Target, a hydrocarbon binding protein from Secundilactobacillus: MEKIMDNQIYAHYLNDPATAPLFGKALLRDVVLTDILGADAGNIAYWEGKQLARRFELGNVTDIALFFEQAQLGHLTLDKQTAKEWRFTLTGLPVSARLSYTETAAPFMLEAGFLAQSVEQMIGVVAETEAQDPQKNRHADAVSLIVHLDPKDATSDPHELNPMTLTHPDTPSAPQG

Starting design, a 76-residue minibinder: GRTKRERERAERQMRRDKRRIRRELERVLRDYDATPKEEFRARLFLHLIDGATLDDFEKFEEVATRLVRQIIERAQ

This is the structural model for those sequences.
Amino acid sequence: MEKIMDNQIYAHYLNDPATAPLFGKALLRDVVLTDILGADAGNIAYWEGKQLARRFELGNVTDIALFFEQAQLGHLTLDKQTAKEWRFTLTGLPVSARLSYTETAAPFMLEAGFLAQSVEQMIGVVAETEAQDPQKNRHADAVSLIVHLDPKDATSDPHELNPMTLTHPDTPSAPQG
Amino acid sequence: GRTKRERERAERQMRRDKRRIRRELERVLRDYDATPKEEFRARLFLHLIDGATLDDFEKFEEVATRLVRQIIERAQ
């Protein structure tokens, strides 16, 4: 896919009032970080996503989805769950806007790494996440994030999970217990 | 998956390889005239290497080694 010229990212976000609030994050993530990190930005984002999940521990899928909403990463749904695979779909304006702009094949590796580590921490077995190529089976408004599990391979970093307490809409924040 | 003994051997090898890669990253930062972007990337890998697990490490090693090589080749 050909690179969008830098001045076109401005129009891409600012010509639609719904996406205009996302421009600052897109500038930082898709222009500044990509420029600084270079060709390995996708791999680095995957590893940093795992570090984020170690810092922001979450204890269930509902809280992972809420955290994604609060961080404006998108709307995350769990479509299929087996012993070997948890299949998620990520949608919403933060996703569709980046998919229509992106110049790389791996725009959601931060999310993929976060999911891999979050699920691994929750169930205690090795997990890795594949972000499916959106051009294969989908319109440019969703991404599949497939967490592959190896039930025979225990996590190499076991610890007692201490999930954070998230702020819920219409409910006052509670101290983490 | 790996047996317990195989995992333990792989983890020992990984710890040795992490020390080697850390030394190489530190060497290019010390002894070569890294550009600001190269310095940022190298320091970011130094930050990330401690958290790399057995499942991540092969790709991590490949990418980190490539960065070291690129810095050396550019600076010569």
């Amino acid at each position: 896919m050909e690179k969008i010229m830098d001045n076109q990212i401005y129009a891409h976000y600012l010509n639609d009032p719904a996406t205009a609030p996302l421009f600052g994050k897109a500038l930082l993530r898709d222009v500044v970080l990509t420029d600084i990190l270079g060709a390995d930005a996708g791999n680095i984002a995957y590893w940093e996503g795992k570090q984020l999940a170690r810092r922001f521990e979450l204890g269930n899928v509902t809280d992972i989805a809420l955290f994604f909403e609060q961080a404006q990463l998108g709307h995350l749904t769990l479509d299929k769950q087996t012993a070997k695979e948890w299949r998620f779909t990520l949608t919403g304006l933060p996703v569709s806007a980046r998919l229509s702009y992106t110049e790389t094949a791996a725009p959601f590796m931060l999310e993929a790494g976060f999911l891999a580590q979050s699920v691994e921490q929750m169930i205690g077995v090795v997990a890795e996440t594949e972000a499916q190529d959106p051009q294969k089976n989908r319109h440019a408004d969703a991404v599949s994030l497939i967490v592959h599990l190896d039930p025979k391979d225990a996590t190499s970093d076991p610890h007692e999970l201490n999930p954070m307490t998230l702020t819920h809409p219409d409910t006052p924040s509670a101290p983490q217990g | 998956g790996r047996t317990k003994r195989e995992r333990e051997r792989a983890e020992r090898q990984m710890r040795r390889d992490k020390r080697r890669i850390r030394r190489e990253l530190e060497r290019v930062l010390r002894d070569y005239d890294a550009t600001p972007k190269e310095e940022f990337r190298a320091r970011l890998f130094l930050h990330l290497i401690d958290g790399a697990t057995l499942d991540d490490f092969e790709k991590f090693e490949e990418v980190a080694t490539r960065l070291v090589r690129q810095i050396i080749e550019r600076a010569q």

The site is mostly helical. Target residues I36, L37, I44 and W47 form a hydrophobic surface, accompanied by the charged D35, D40, E48, K50, R54, E128 and D153. The binder meets it mainly with its second and third helices. Every structure and binding outcome here is computed, and none is measured. Each trial mutates the incumbent, the best design so far, and is judged against it.

Problem: Does A52I leave the target bound more firmly than the starting design does?

Solution: Yes, far more firmly by prediction, and this variant becomes the incumbent. The alanine, in a binder loop, has no consistent contact with the target, whereas isoleucine rests against target W47. Covering more of that indole ring probably outweighs the packing lost between binder F45 and target W47, and between binder D56 and target K50.

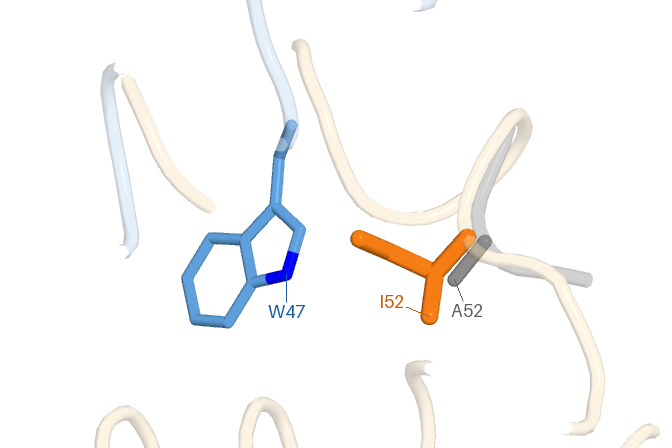
A52I beside target W47, with the old side chain gray, the new one orange and target residues blue. The close-ups each come from a single predicted structure, whose polar contacts are dashed; the discussion ignores those that don't recur across predictions.

Problem: Does L48T hurt binding?

Solution: Yes, predicted binding suffers badly, so leucine stays. Both side chains reach target W47 from the binder's second helix. Threonine is shorter, more polar and less suited to a helix, so it may make the same contact less well.

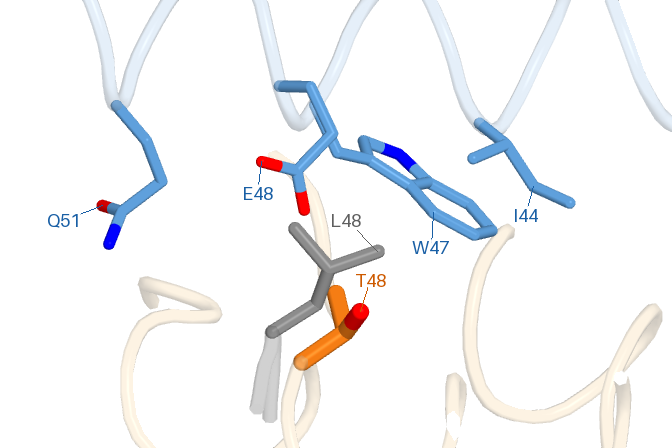
L48T with target I44, W47, E48 and Q51.

Problem: What happens to binding if we go with D56E?

Solution: It is predicted to get much weaker, and aspartate is kept. In the third helix, either acid forms a salt bridge with target K50 while lying near the like charge of target E128. Glutamate trades packing against target Y46 for K50, and binder D55 no longer rests on target E128. The extra methylene may fit poorly among these charges.

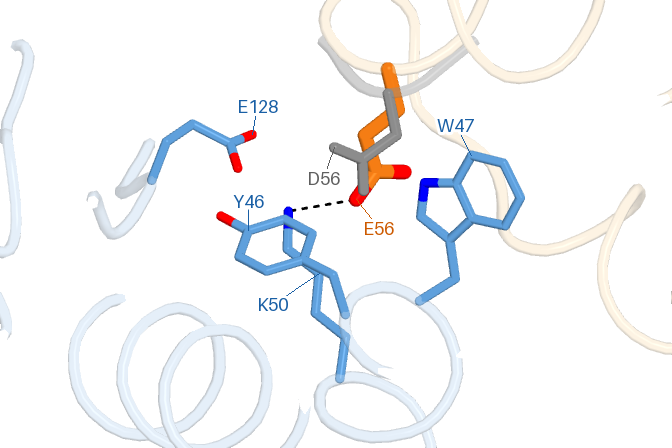
D56E with target Y46, W47, K50 and E128.

Problem: How does L48K alter the way the binder recognises the target?

Solution: Modelled recognition worsens sharply, and the incumbent stands. Lysine gains a salt bridge with target E48 but gives up leucine's contact with target W47. Among other shifts, binder F40 leaves target L37, and the backbone of binder G51 loses its hydrogen bond to target R54. A new ion pair seems a poor exchange for hydrophobic packing here.

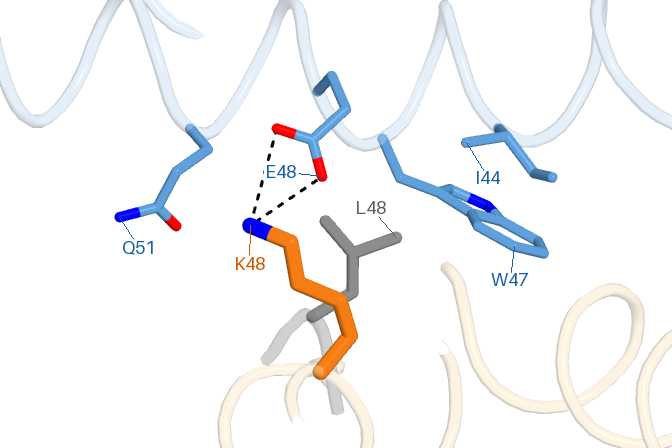
L48K with target I44, W47, E48 and Q51.

Problem: Should F45W go into the affinity-maturation round?

Solution: No; it is expected to undermine binding severely. The phenylalanine, in the second helix, lies against target I44. With tryptophan the complex cannot be placed reliably, so there are no new contacts to read, though the larger ring may simply not fit.

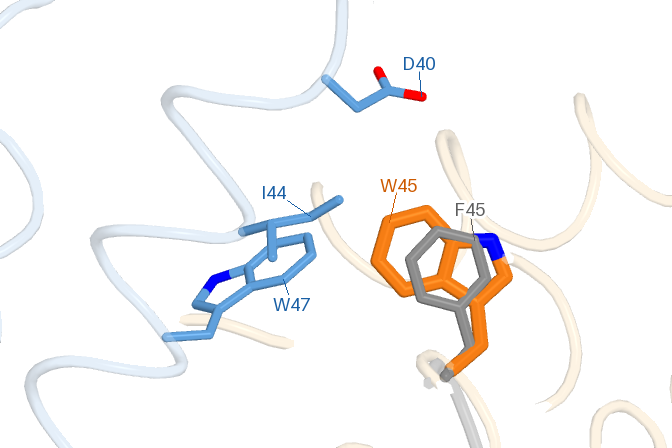
F45W with target D40, I44 and W47.

Problem: Is the target held more firmly with D55S than by the incumbent?

Solution: Yes, the computed hold is firmer, and D55S joins A52I in the incumbent. Aspartate at this third-helix position puts a negative charge near target E128 and D153. Serine keeps the packing against E128 and adds a hydrogen bond to it, plausibly replacing repulsion with attraction.

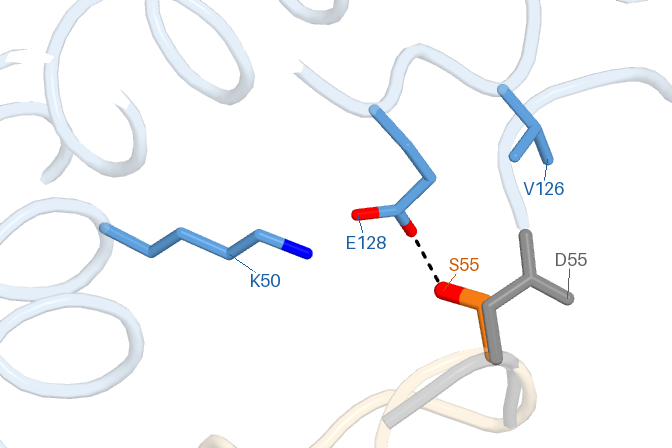
D55S with target K50, V126 and E128.

Problem: Does R2L harm binding?

Solution: No, predicted binding is essentially unchanged, and the incumbent keeps its arginine. Neither residue makes a lasting contact with the target from the start of the first helix, which may be why the charge matters little.

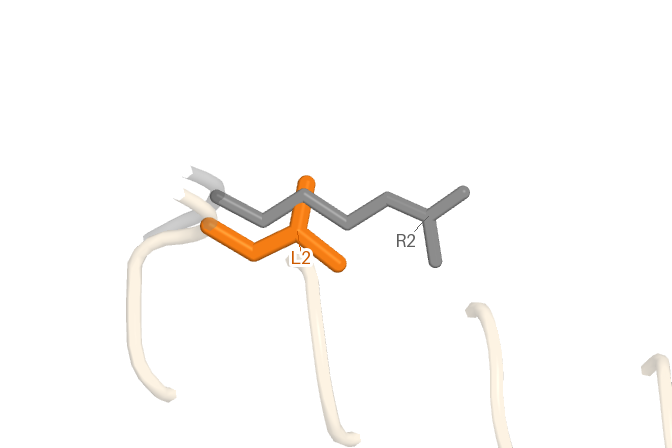
R2L, with no target residue close enough to be drawn.

Problem: What happens to binding with R41Y?

Solution: It gets much weaker in the prediction, so arginine stays. From the second helix, both residues touch target L37 and hydrogen-bond to the backbone of target I36. Tyrosine adds a bond to the L37 backbone, and binder H47 gains one to target E48, but the salt bridge from binder K37 to target D35 disappears. That loss may contribute, although the contacts do not fully explain so large a drop.

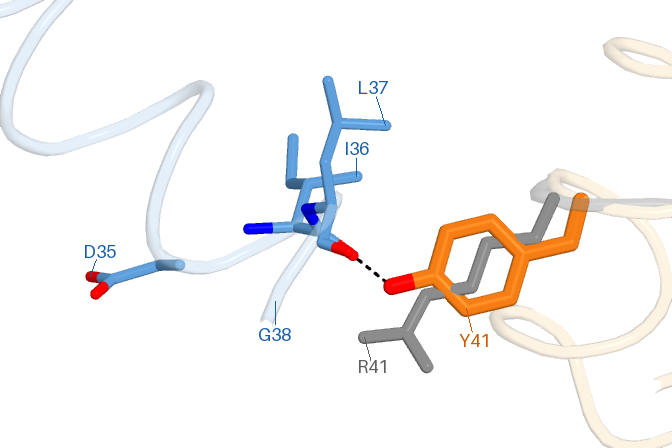
R41Y with target D35, I36, L37 and G38.

Problem: How does R41Y+F60M change recognition of the target?

Solution: Predicted recognition is far worse, and neither mutation is kept. In the incumbent, R41 engages target I36 and L37, while F60, in the third helix, meets target W47. The double mutant yields no dependable arrangement of the complex. Since R41Y fares badly alone, the effect of replacing the aromatic ring with methionine remains unknown.

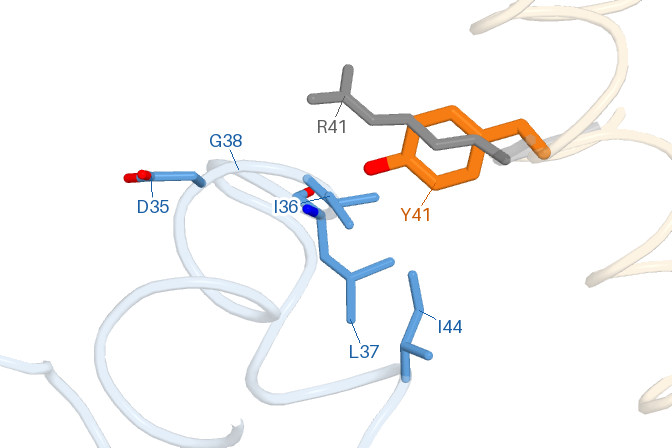
R41Y, from R41Y+F60M, with target D35, I36, L37, G38 and I44.

Problem: Does L48V belong in the affinity-maturation round?

Solution: No; it greatly weakens modelled binding. Leucine sits against target W47, whereas valine only grazes target W47, E48 and Q51. Together with the threonine and lysine results, this suggests that the position needs leucine's reach and shape as well as a nonpolar surface.

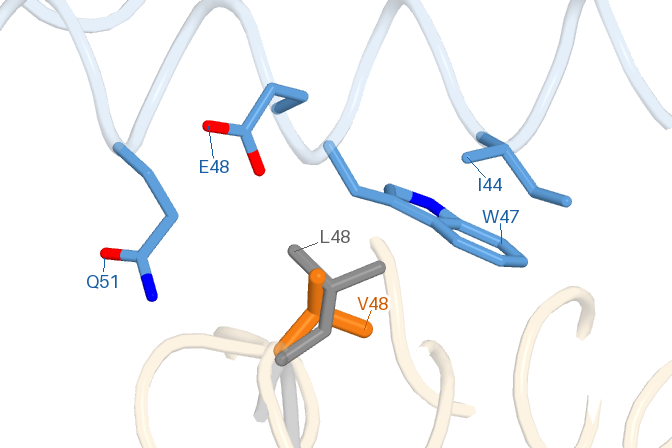
L48V with target I44, W47, E48 and Q51.

Problem: Does R7E+D56R grip the target more firmly than the incumbent does?

Solution: No, the predicted grip is much looser, and the pair is dropped. Binder R7, in the first helix, forms a salt bridge with target D153, as binder D56 does with target K50. With both charges reversed, no trustworthy binding geometry emerges. Each new residue would presumably face a like charge, but their shares of the loss cannot be separated.

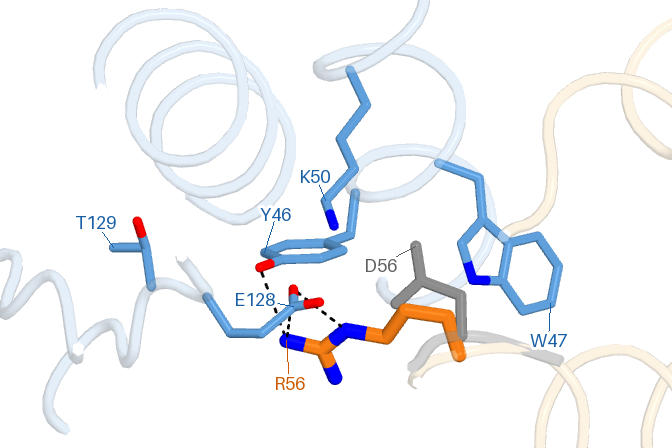
D56R, from R7E+D56R, with target Y46, W47, K50, E128 and T129.

Problem: Does I52M hurt binding?

Solution: Yes, it lowers predicted binding, so isoleucine stays. Methionine still reaches target W47 from the loop, and binder L48 picks up a contact with target E48. The flexible chain may nevertheless settle on the indole less snugly than branched isoleucine does.

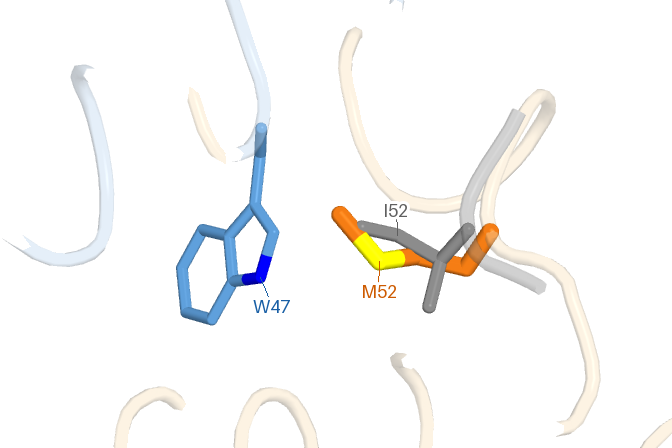
I52M beside target W47.

Problem: What happens if we choose I52F?

Solution: Computed binding gets much weaker, and the incumbent is retained. Phenylalanine also contacts target W47, but binder L48 comes off that ring and binder G51 loses its backbone hydrogen bond to target R54. The bulkier side chain appears to keep its own contact at its neighbours' expense.

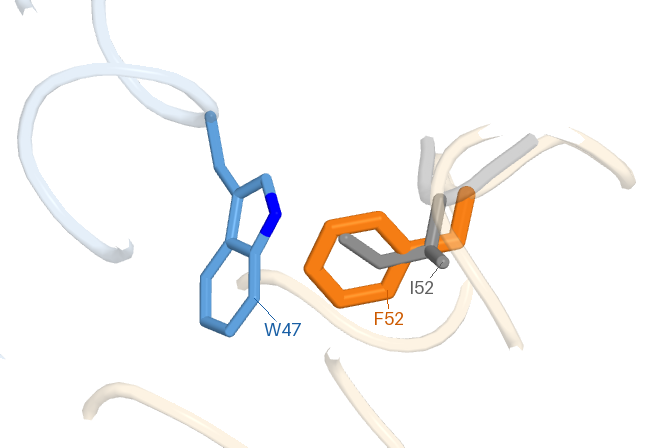
I52F beside target W47.

Problem: How does G1A affect recognition of the target?

Solution: Modelled recognition is about the same, and the mutation is not carried forward. Glycine at the binder's N-terminus has no regular partner on the target, and alanine merely brushes target D150, apparently too lightly to matter.

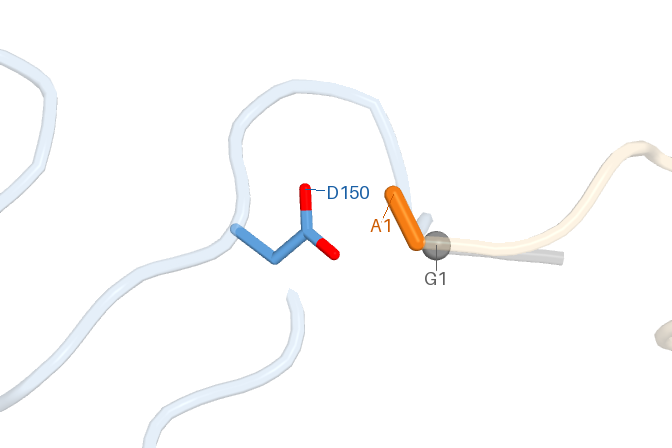
G1A beside target D150.

Problem: Should L44M+F45L go into the affinity-maturation round?

Solution: Yes; the pair is predicted to boost binding and enters the incumbent. Both second-helix positions contact target I44 before and after, and binder M44 also extends to target E48. A longer, flexible side chain beside a smaller one may follow the target helix more closely, but neither mutation can be credited alone.

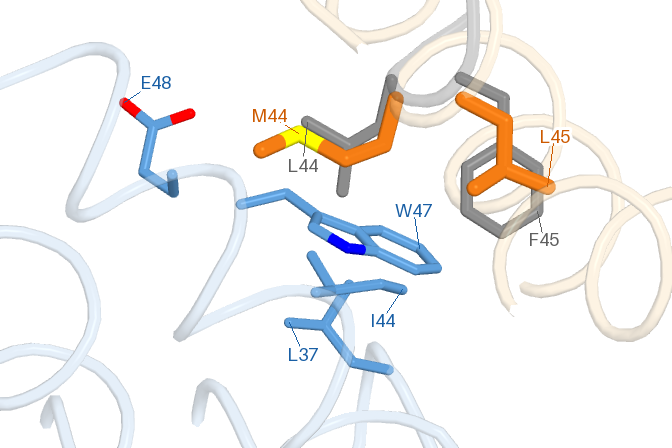
L44M+F45L with target L37, I44, W47 and E48.

The best design overall carries L44M+F45L+A52I+D55S. It ranks far above the start in predicted binding, and its interface is modelled with confidence.

Its sequence: GRTKRERERAERQMRRDKRRIRRELERVLRDYDATPKEEFRARMLLHLIDGITLSDFEKFEEVATRLVRQIIERAQ

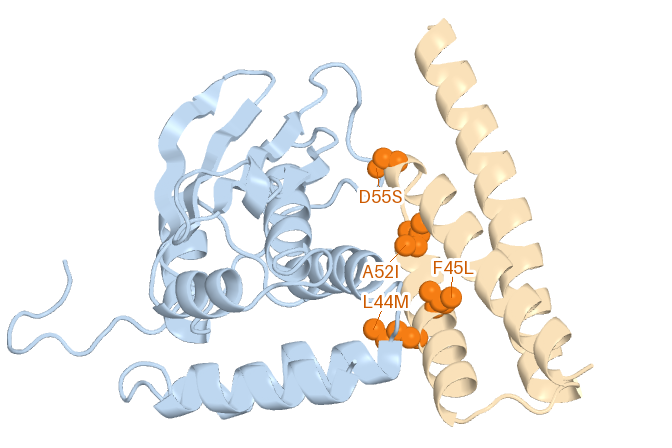
The whole final complex, target pale blue and binder pale orange, with side chains that differ from the start as orange spheres.

The predictions favor a binder that surrounds target W47 with well-fitted hydrophobic side chains. Of the residues tried, leucine suits binder position 48 and isoleucine position 52, while binder D56, K59, F60 and V63 also contact that tryptophan. Binder M44 and L45 together cover target I44, and binder F40 and R41 engage target I36 and L37.

Around this core, the favored design pairs opposite charges: binder R7 with target D153, binder K37 with target D35, binder D56 with target K50, and binder R66 with target D40. Hydrogen bonds join binder H47 to target E48 and the binder G51 backbone to target R54. At binder position 55, a small neutral hydrogen-bond donor suits target E128 better than an acid does.

In the binder, the predictions argue against shorter or charged residues at 48, methionine or phenylalanine at 52, tryptophan at 45, tyrosine at 41, glutamate at 56, and reversing the charges at 7 and 56 together.